# Antibody design against a bacterial molybdopterin synthase sulfur carrier subunit

The target was the sulfur carrier subunit of bacterial molybdopterin synthase, a small protein that supplies sulfur for making the molybdenum cofactor. The site spanned helices, strands and loops, with a nonpolar patch flanked by acidic and basic side chains.

Target sequence: MRVTVKLFATFRDGRFKVEEWDLPEESRLMDVLQPLNIKPKEVAICLVNGRNVNEQHVLKDGDTIALFPPVGGG

Starting antibody Fv: VH: QVQLVQSGAEVKKPGASVKVSCKASGYRVLLFLIEWVRQAPRQGLEWMGEILLVSSHSRLNQKFKDRVTMTRDTSTSTVYMELSSLRSEDTAVYYCARNGYYEEDSYWGQGTLVTVSS VL: DIVMTQTPLSLSVTPGQPASISCRSSQSLLNIFGDTLLYWYLHKPGQPPQLLIYEASNRASGVPDRFSGSGSGTDFTLKISRVEAEDVGVYYCMQALQLPPTFGGGTKVEIK

In silico complex, binder last:
């Protein structure tokens, strides 16, 4: 299944702003975080199609994921 | 099971390039982040960079920035590390690894000896 | 780059006796989430490195409980409560707080 991964703020550092990924079927948000070495607790805001989700959320084909770290000194 | 299998040993002359392969297998292999670490004789370990198998995005140690290229082939689940402009100090064993910061399992290839000699 | 300094450079240990290895970082390895991003590896001859300790104090899968990690901030210790013949090799600390991840210079452990 195809998803769009958007990274914001310091998550972009040394990475990317937007990419499209081919994920296995029934992938969860955790399956996006793990390859990026981002722990769930390091994400201040996680949106799938504009709605807040947690790391156990099951993704669907065409989903857009947006990941935001904490702002300011953490 | 996660498994990483590297290409065989190579002997190169100074100024040449070497391309080492690392074939990955396992559950959800496309989600792997593959790191490259080397060890020269009588030297410590040195991180060279990493590449996402799901995309070709890589993060490189700035020490090697102009000499290292990392690529991947999703059809074979293989990543490649290419080191150019080889010098004698590049003689080392090169390892690929899949390390999970919060899964706390660590999987390593068998290593690839690259010898640079005139 | 964060500099990692290990002491001693080598240890000769009588089998069954304890060993202690020190690692110091040039800056704190504590991130804003409260994790200490320090790792210990063992590199045995003829084998790839193996992870022993993650996040300063947690044993990796399959690592015997005679291995323990401690420390915080910039000062860290790996202890082996009873050294066995299979523990011979070079021990490395590594930081993963900043890119590039960097290793200590290593501590060679031998049986005397």

All structures and binding outcomes here came from computation, and none was measured. Binder residues are marked heavy or light and numbered sequentially along each chain.

## 1. Light F33R

The takeaway for light F33R was that predicted binding deteriorated sharply. In CDR-L1, light Phe33 had rested against target Lys41, Glu42 and Pro70. With arginine, the binder could not be placed reliably. The likely costs were the loss of a flat packing surface and a new positive charge beside the lysine.

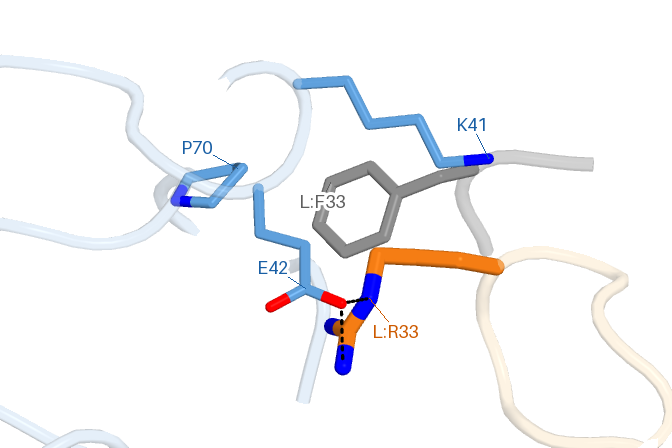
Light F33R near target Lys41, Glu42 and Pro70, with the old side chain gray, the new one orange and target residues blue. These views use one predicted model apiece and draw its polar contacts as dashes; the text follows the consensus of the predictions, so the two can differ.

## 2. Heavy S55D

The heavy S55D mutant was expected to bind far less avidly than the starting design. Heavy Ser55, in CDR-H2, had hydrogen-bonded to target Glu19. Aspartate replaced that donor with a negative charge, which probably repelled the glutamate, although the mutant's binding geometry was uncertain.

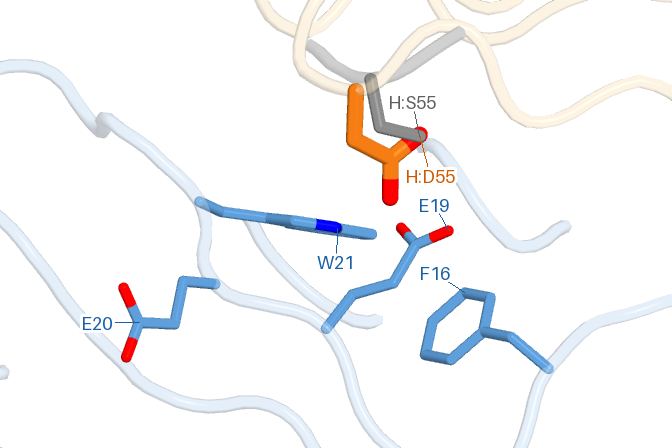
Heavy S55D, laid onto the earlier design's pose, with target Phe16, Glu19 and Trp21.

## 3. Heavy Y102N

In the heavy Y102N mutant, the binder's modelled hold on the target was essentially unchanged. Heavy Tyr102, in CDR-H3, had lain against target Met30, Gln34 and Lys39 and hydrogen-bonded to the Gln34 backbone. Asparagine kept only the lysine contact, and heavy Tyr101 lost its packing with target Asn37. The ring seemed dispensable despite its contacts, but the change was not kept.

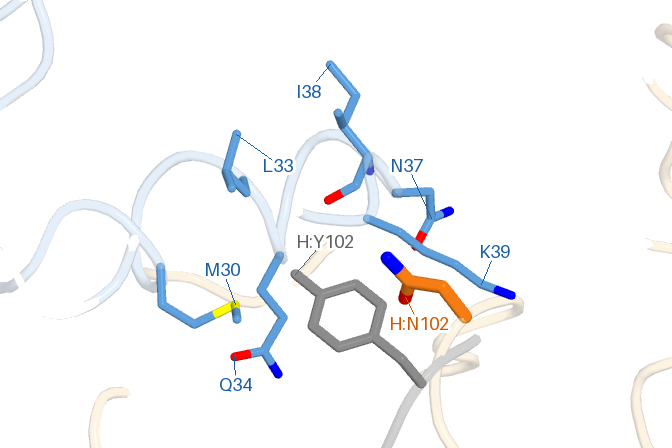
Heavy Y102N with target Met30, Gln34, Asn37 and Lys39.

## 4. Heavy L52Y

Engineered into the starting design, heavy L52Y greatly loosened predicted binding. Heavy Leu52, in CDR-H2, had sat against target Pro35, and the mutant gave no dependable arrangement of the complex. Tyrosine may have been too large for the space beside the proline.

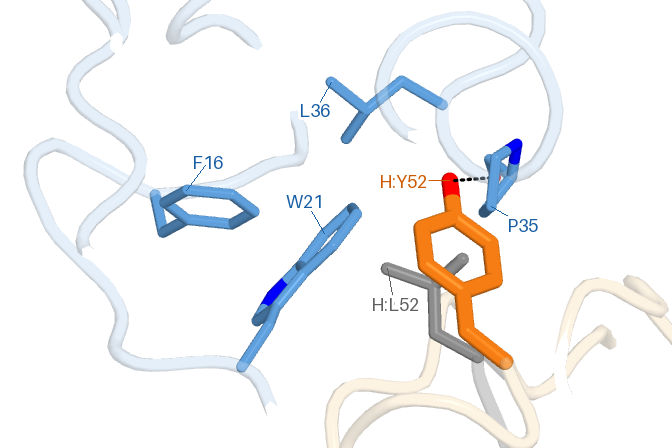
Heavy L52Y with target Phe16, Trp21, Pro35 and Leu36.

## 5. Heavy H57Q

Given heavy H57Q, binding was expected to diminish. Heavy His57, in CDR-H2, had hydrogen-bonded to the backbone of target Gly14 and Arg15 while packing against Arg15 and Phe16. Glutamine only grazed target Arg15, Phe16 and Glu19, and a new contact between heavy Tyr101 and target Lys39 did not compensate. The rigid ring probably positioned its polar atoms better than a flexible amide could.

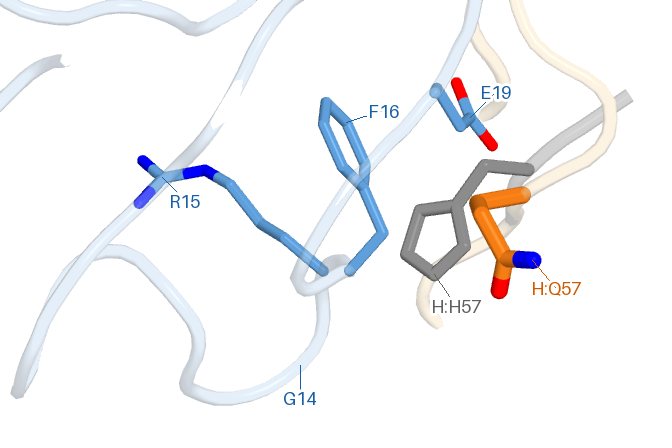
Heavy H57Q with target Gly14, Arg15, Phe16 and Glu19.

## 6. Heavy L31G

The heavy L31G change compromised predicted affinity. In CDR-H1, heavy Leu31 had covered target Asp31 and Pro35, whereas glycine hardly reached the proline. Heavy Tyr101 gained contact with target Lys39, but heavy Tyr102 lost its bond to the target Gln34 backbone. Removing the side chain presumably left a gap and may have made the loop more flexible.

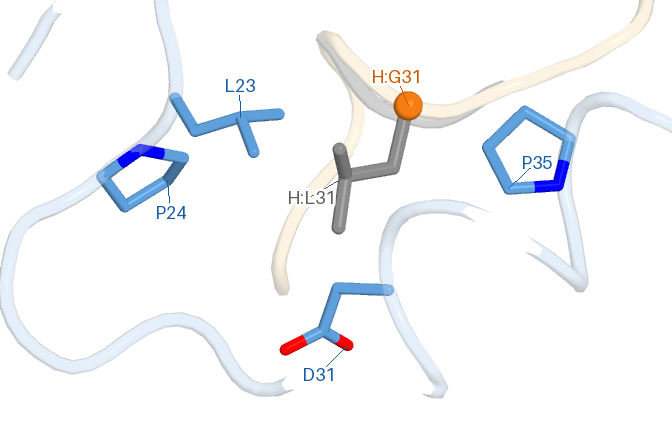
Heavy L31G with target Pro24, Asp31 and Pro35.

## 7. Heavy R28N

For heavy R28N, the upshot was that computed binding deteriorated. Heavy Arg28, in CDR-H1, had formed a salt bridge with target Asp31 and a hydrogen bond with target Ser27. The mutant's contacts could not be assigned with confidence, but a short, neutral asparagine could not have replaced the salt bridge, which plausibly explained the loss.

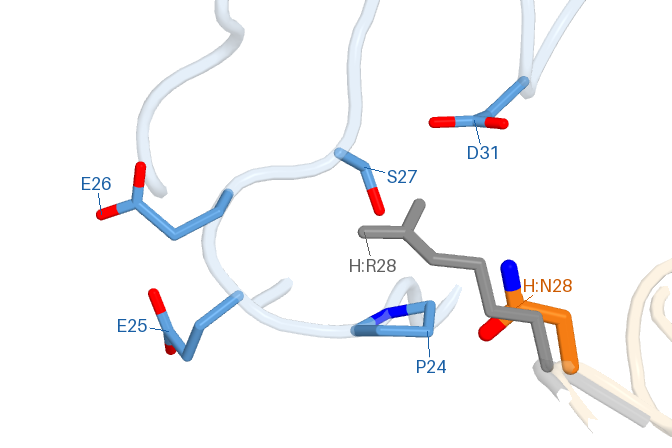
Heavy R28N with target Pro24, Ser27 and Asp31.

## 8. Light D35I

The light D35I mutant was predicted to bind much less avidly than the best design so far, still the starting one. Light Asp35, in CDR-L1, had formed salt bridges with target Lys39 and Lys41, despite lying near target Glu42. Isoleucine left the binder's placement unresolved, probably because it offered the lysines no countercharge.

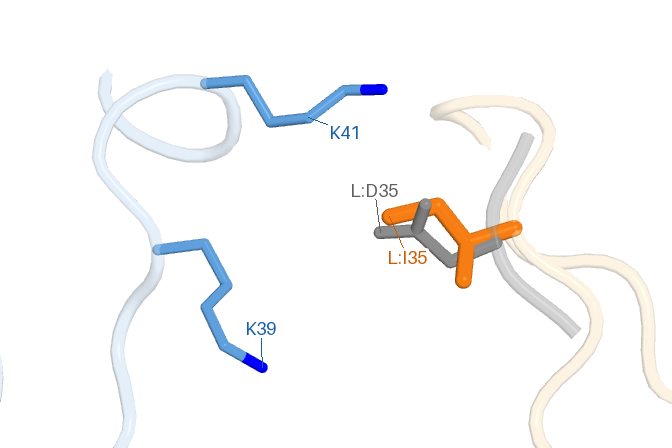
Light D35I with target Lys39 and Lys41.

## 9. Light D35R

In the light D35R mutant, the predicted hold on the target was far weaker. Arginine reversed the charge that had paired with target Lys39 and Lys41, and no trustworthy complex emerged. Together with the isoleucine result, this suggested that attraction to the lysines mattered more than relieving any repulsion from target Glu42.

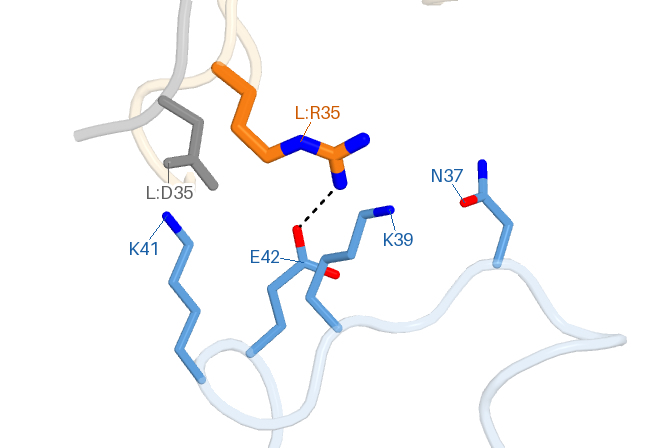
Light D35R with target Lys39, Lys41 and Glu42.

## 10. Heavy R59S

Introduced into the best design so far, heavy R59S roughly preserved predicted binding. Heavy Arg59, in CDR-H2, had touched target Gly14 while sitting near the like charge of target Arg15. Serine instead hydrogen-bonded to that glycine's backbone. Heavy Arg28 and Tyr101 gained packing with target Asp31 and Lys39 respectively, while heavy Tyr102 lost its bond to the target Gln34 backbone. Gains and losses apparently balanced, and the arginine stayed.

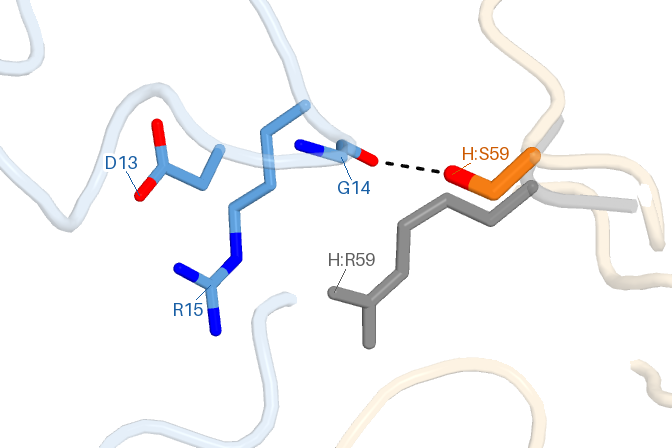
Heavy R59S with target Asp13, Gly14 and Arg15.

## 11. Light I32R

Given light I32R, binding was expected to improve. Light Ile32, in CDR-L1, had made no lasting target contact, whereas arginine hydrogen-bonded to the backbone of target Pro70. Heavy Tyr101 also gained packing with target Lys39, and heavy Tyr102 shifted its backbone bonding from target Gln34 to Ile38 and Lys39. A long donor seemed able to reach backbone that isoleucine could not use. This mutant became the best design so far.

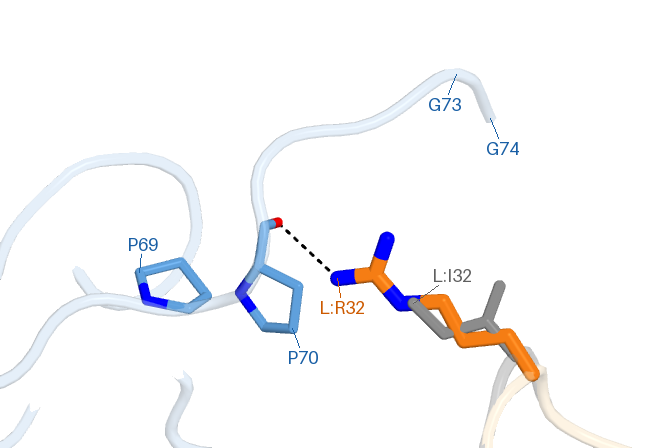
Light I32R with target Pro69, Pro70, Gly73 and Gly74.

## 12. Heavy L31F

The heavy L31F change reduced computed affinity relative to the light I32R design. There, heavy Leu31 had contacted target Pro24, Asp31 and Pro35. Phenylalanine kept these partners and added target Leu23, so the contacts did not explain the decline.

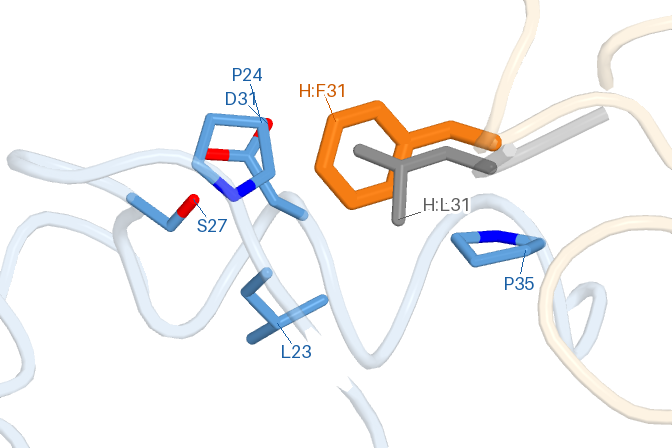
Heavy L31F with target Leu23, Pro24, Asp31 and Pro35.

## 13. Heavy L33Y

The takeaway for heavy L33Y was poorer predicted binding. Heavy Leu33, in CDR-H1, had brushed target Pro35 and Asn37, and tyrosine skimmed only the proline. Heavy His57 and Glu103 gained packing with target Gly14 and Gln34 respectively, but heavy Tyr102 lost its bonds to the backbone of target Ile38 and Lys39. The larger ring may have disturbed CDR-H3.

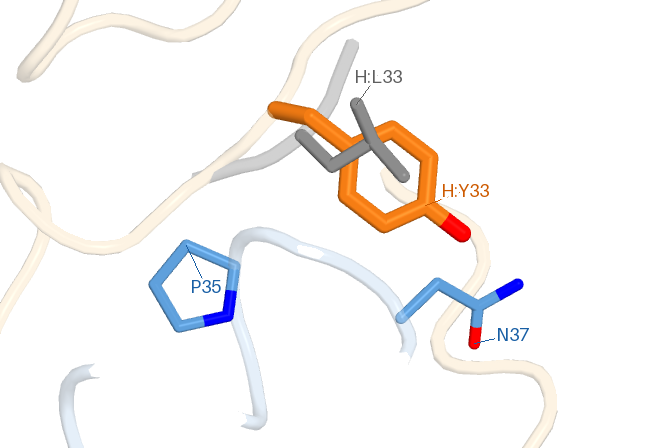
Heavy L33Y with target Pro35 and Asn37.

## 14. Heavy L52A

The heavy L52A mutant was predicted to bind far more avidly than the best design so far. Heavy Leu52 had pressed against target Trp21 and Pro35, and alanine retained only the proline. New packing appeared between heavy Leu30 and target Pro24, heavy Val54 and target Pro35, and heavy Tyr101 and target Leu33. Meanwhile, heavy Leu31 let go of target Pro24, and heavy Tyr102 of target Met30 and the Ile38 backbone.

A smaller side chain probably let the surrounding loops settle against the target, an inference that also fitted the large loss with tyrosine here. The change was carried forward alongside light I32R.

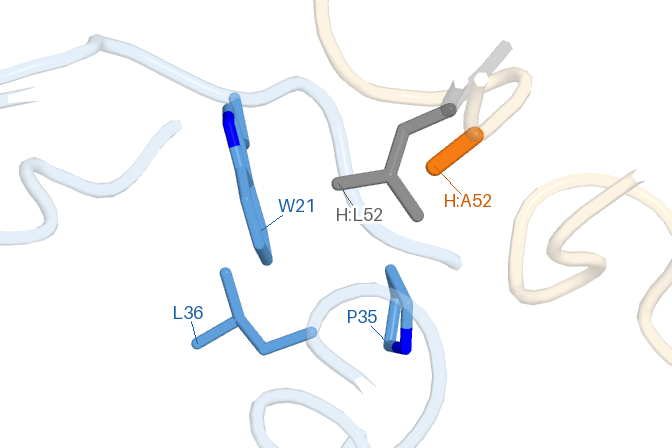
Heavy L52A with target Trp21, Pro35 and Leu36.

## 15. Heavy Y102W

In the heavy Y102W mutant, the modelled hold was about equal to that of the light I32R/heavy L52A design. Heavy Tyr102 had by then been packing against and hydrogen-bonding to target Gln34, while tryptophan leaned on target Met30 instead. As with asparagine earlier, the position appeared tolerant of size and partner. Tyrosine was retained.

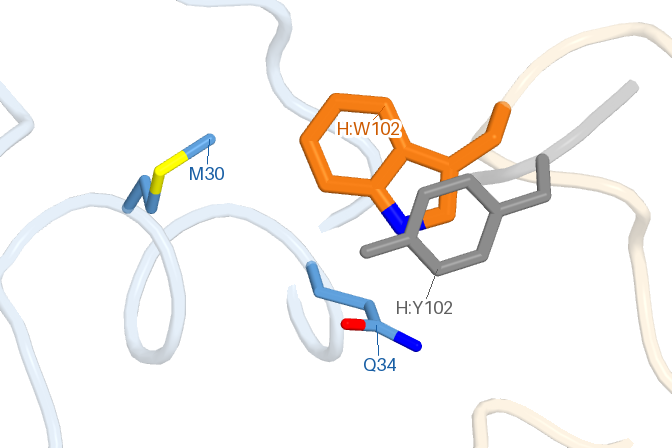
Heavy Y102W with target Met30 and Gln34.

## 16. Heavy L33P

Built into the best design so far, heavy L33P severely loosened predicted binding. Heavy Leu33 had rested on target Asn37. Proline met target Pro35 instead, and heavy Tyr101 gained contact with target Met30. These shifts hardly accounted for so large a loss. Proline, which restricts the backbone and lacks an amide hydrogen, may have distorted CDR-H1.

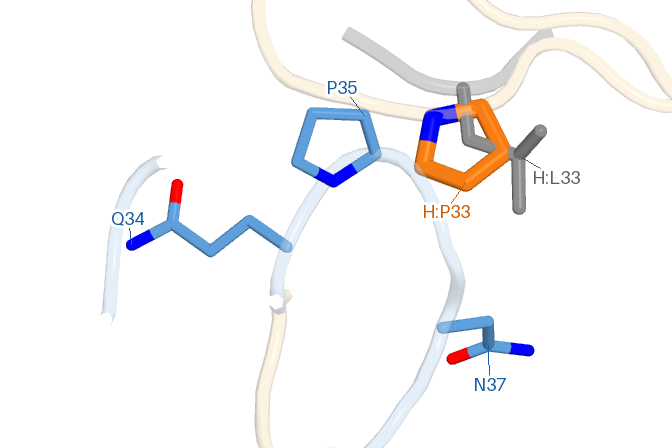
Heavy L33P with target Gln34, Pro35 and Asn37.

## 17. Heavy L31Y

Given heavy L31Y, expected binding was essentially unaltered. Heavy Leu31 had packed against target Asp31 and Pro35. Tyrosine contacted target Pro24, Ser27, Asp31 and Gln34 and hydrogen-bonded to the serine, while heavy Arg28 lost its packing with target Pro24. The new bond may have offset a cost of the ring, though phenylalanine had been tried in a different background. Leucine was kept.

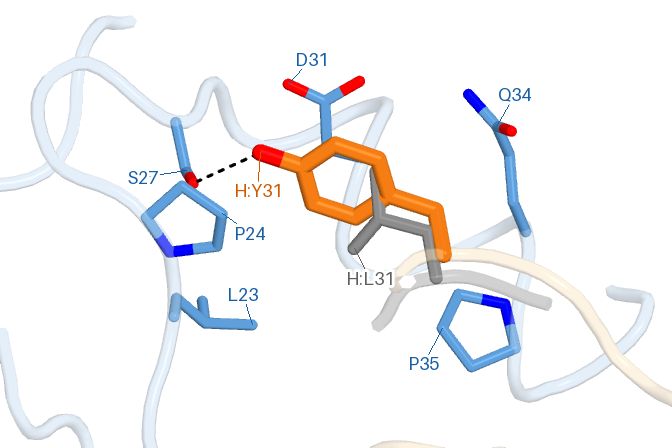
Heavy L31Y with target Pro24, Ser27, Asp31, Gln34 and Pro35.

## The final design

The best design overall was light I32R/heavy L52A, predicted to bind far better than the start.

Final sequence: VH: QVQLVQSGAEVKKPGASVKVSCKASGYRVLLFLIEWVRQAPRQGLEWMGEIALVSSHSRLNQKFKDRVTMTRDTSTSTVYMELSSLRSEDTAVYYCARNGYYEEDSYWGQGTLVTVSS VL: DIVMTQTPLSLSVTPGQPASISCRSSQSLLNRFGDTLLYWYLHKPGQPPQLLIYEASNRASGVPDRFSGSGSGTDFTLKISRVEAEDVGVYYCMQALQLPPTFGGGTKVEIK

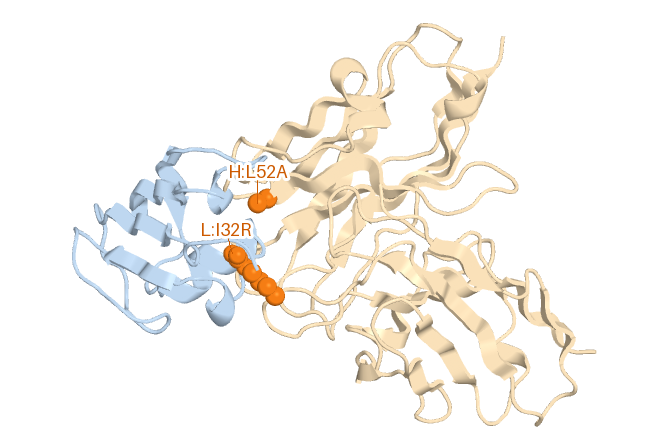
The whole final complex, with the target pale blue, the binder pale orange and the side chains of light I32R/heavy L52A as orange spheres.

## What the predictions favored

Around target Trp21 and Pro35, the predictions favored nonpolar side chains of modest size. Heavy position 52 did best with alanine, beside packing from heavy Val54 and Leu31. Leucine also suited heavy position 33, near target Asn37.

Around that patch, they favored matched polar partners: heavy Arg28 for target Asp31, heavy Ser55 for target Glu19, and heavy His57 for the backbone of target Gly14 and Arg15. CDR-L1 did best with an acid at light 35 facing target Lys41, an aromatic ring at light 33, and a long donor at light 32, where arginine finally bonded to the backbone of target Gly72. Heavy Tyr101 packed against target Leu33, Gln34 and Lys39 but was never varied, while heavy positions 59 and 102 tolerated the replacements tried.

The predictions argued against tyrosine at heavy 52, tyrosine or proline at heavy 33, glycine or phenylalanine at heavy 31, and glutamine at heavy 57. They also disfavored removing the charges at heavy 28 and light 35, placing an acid beside target Glu19, or putting arginine opposite target Lys39 and Lys41.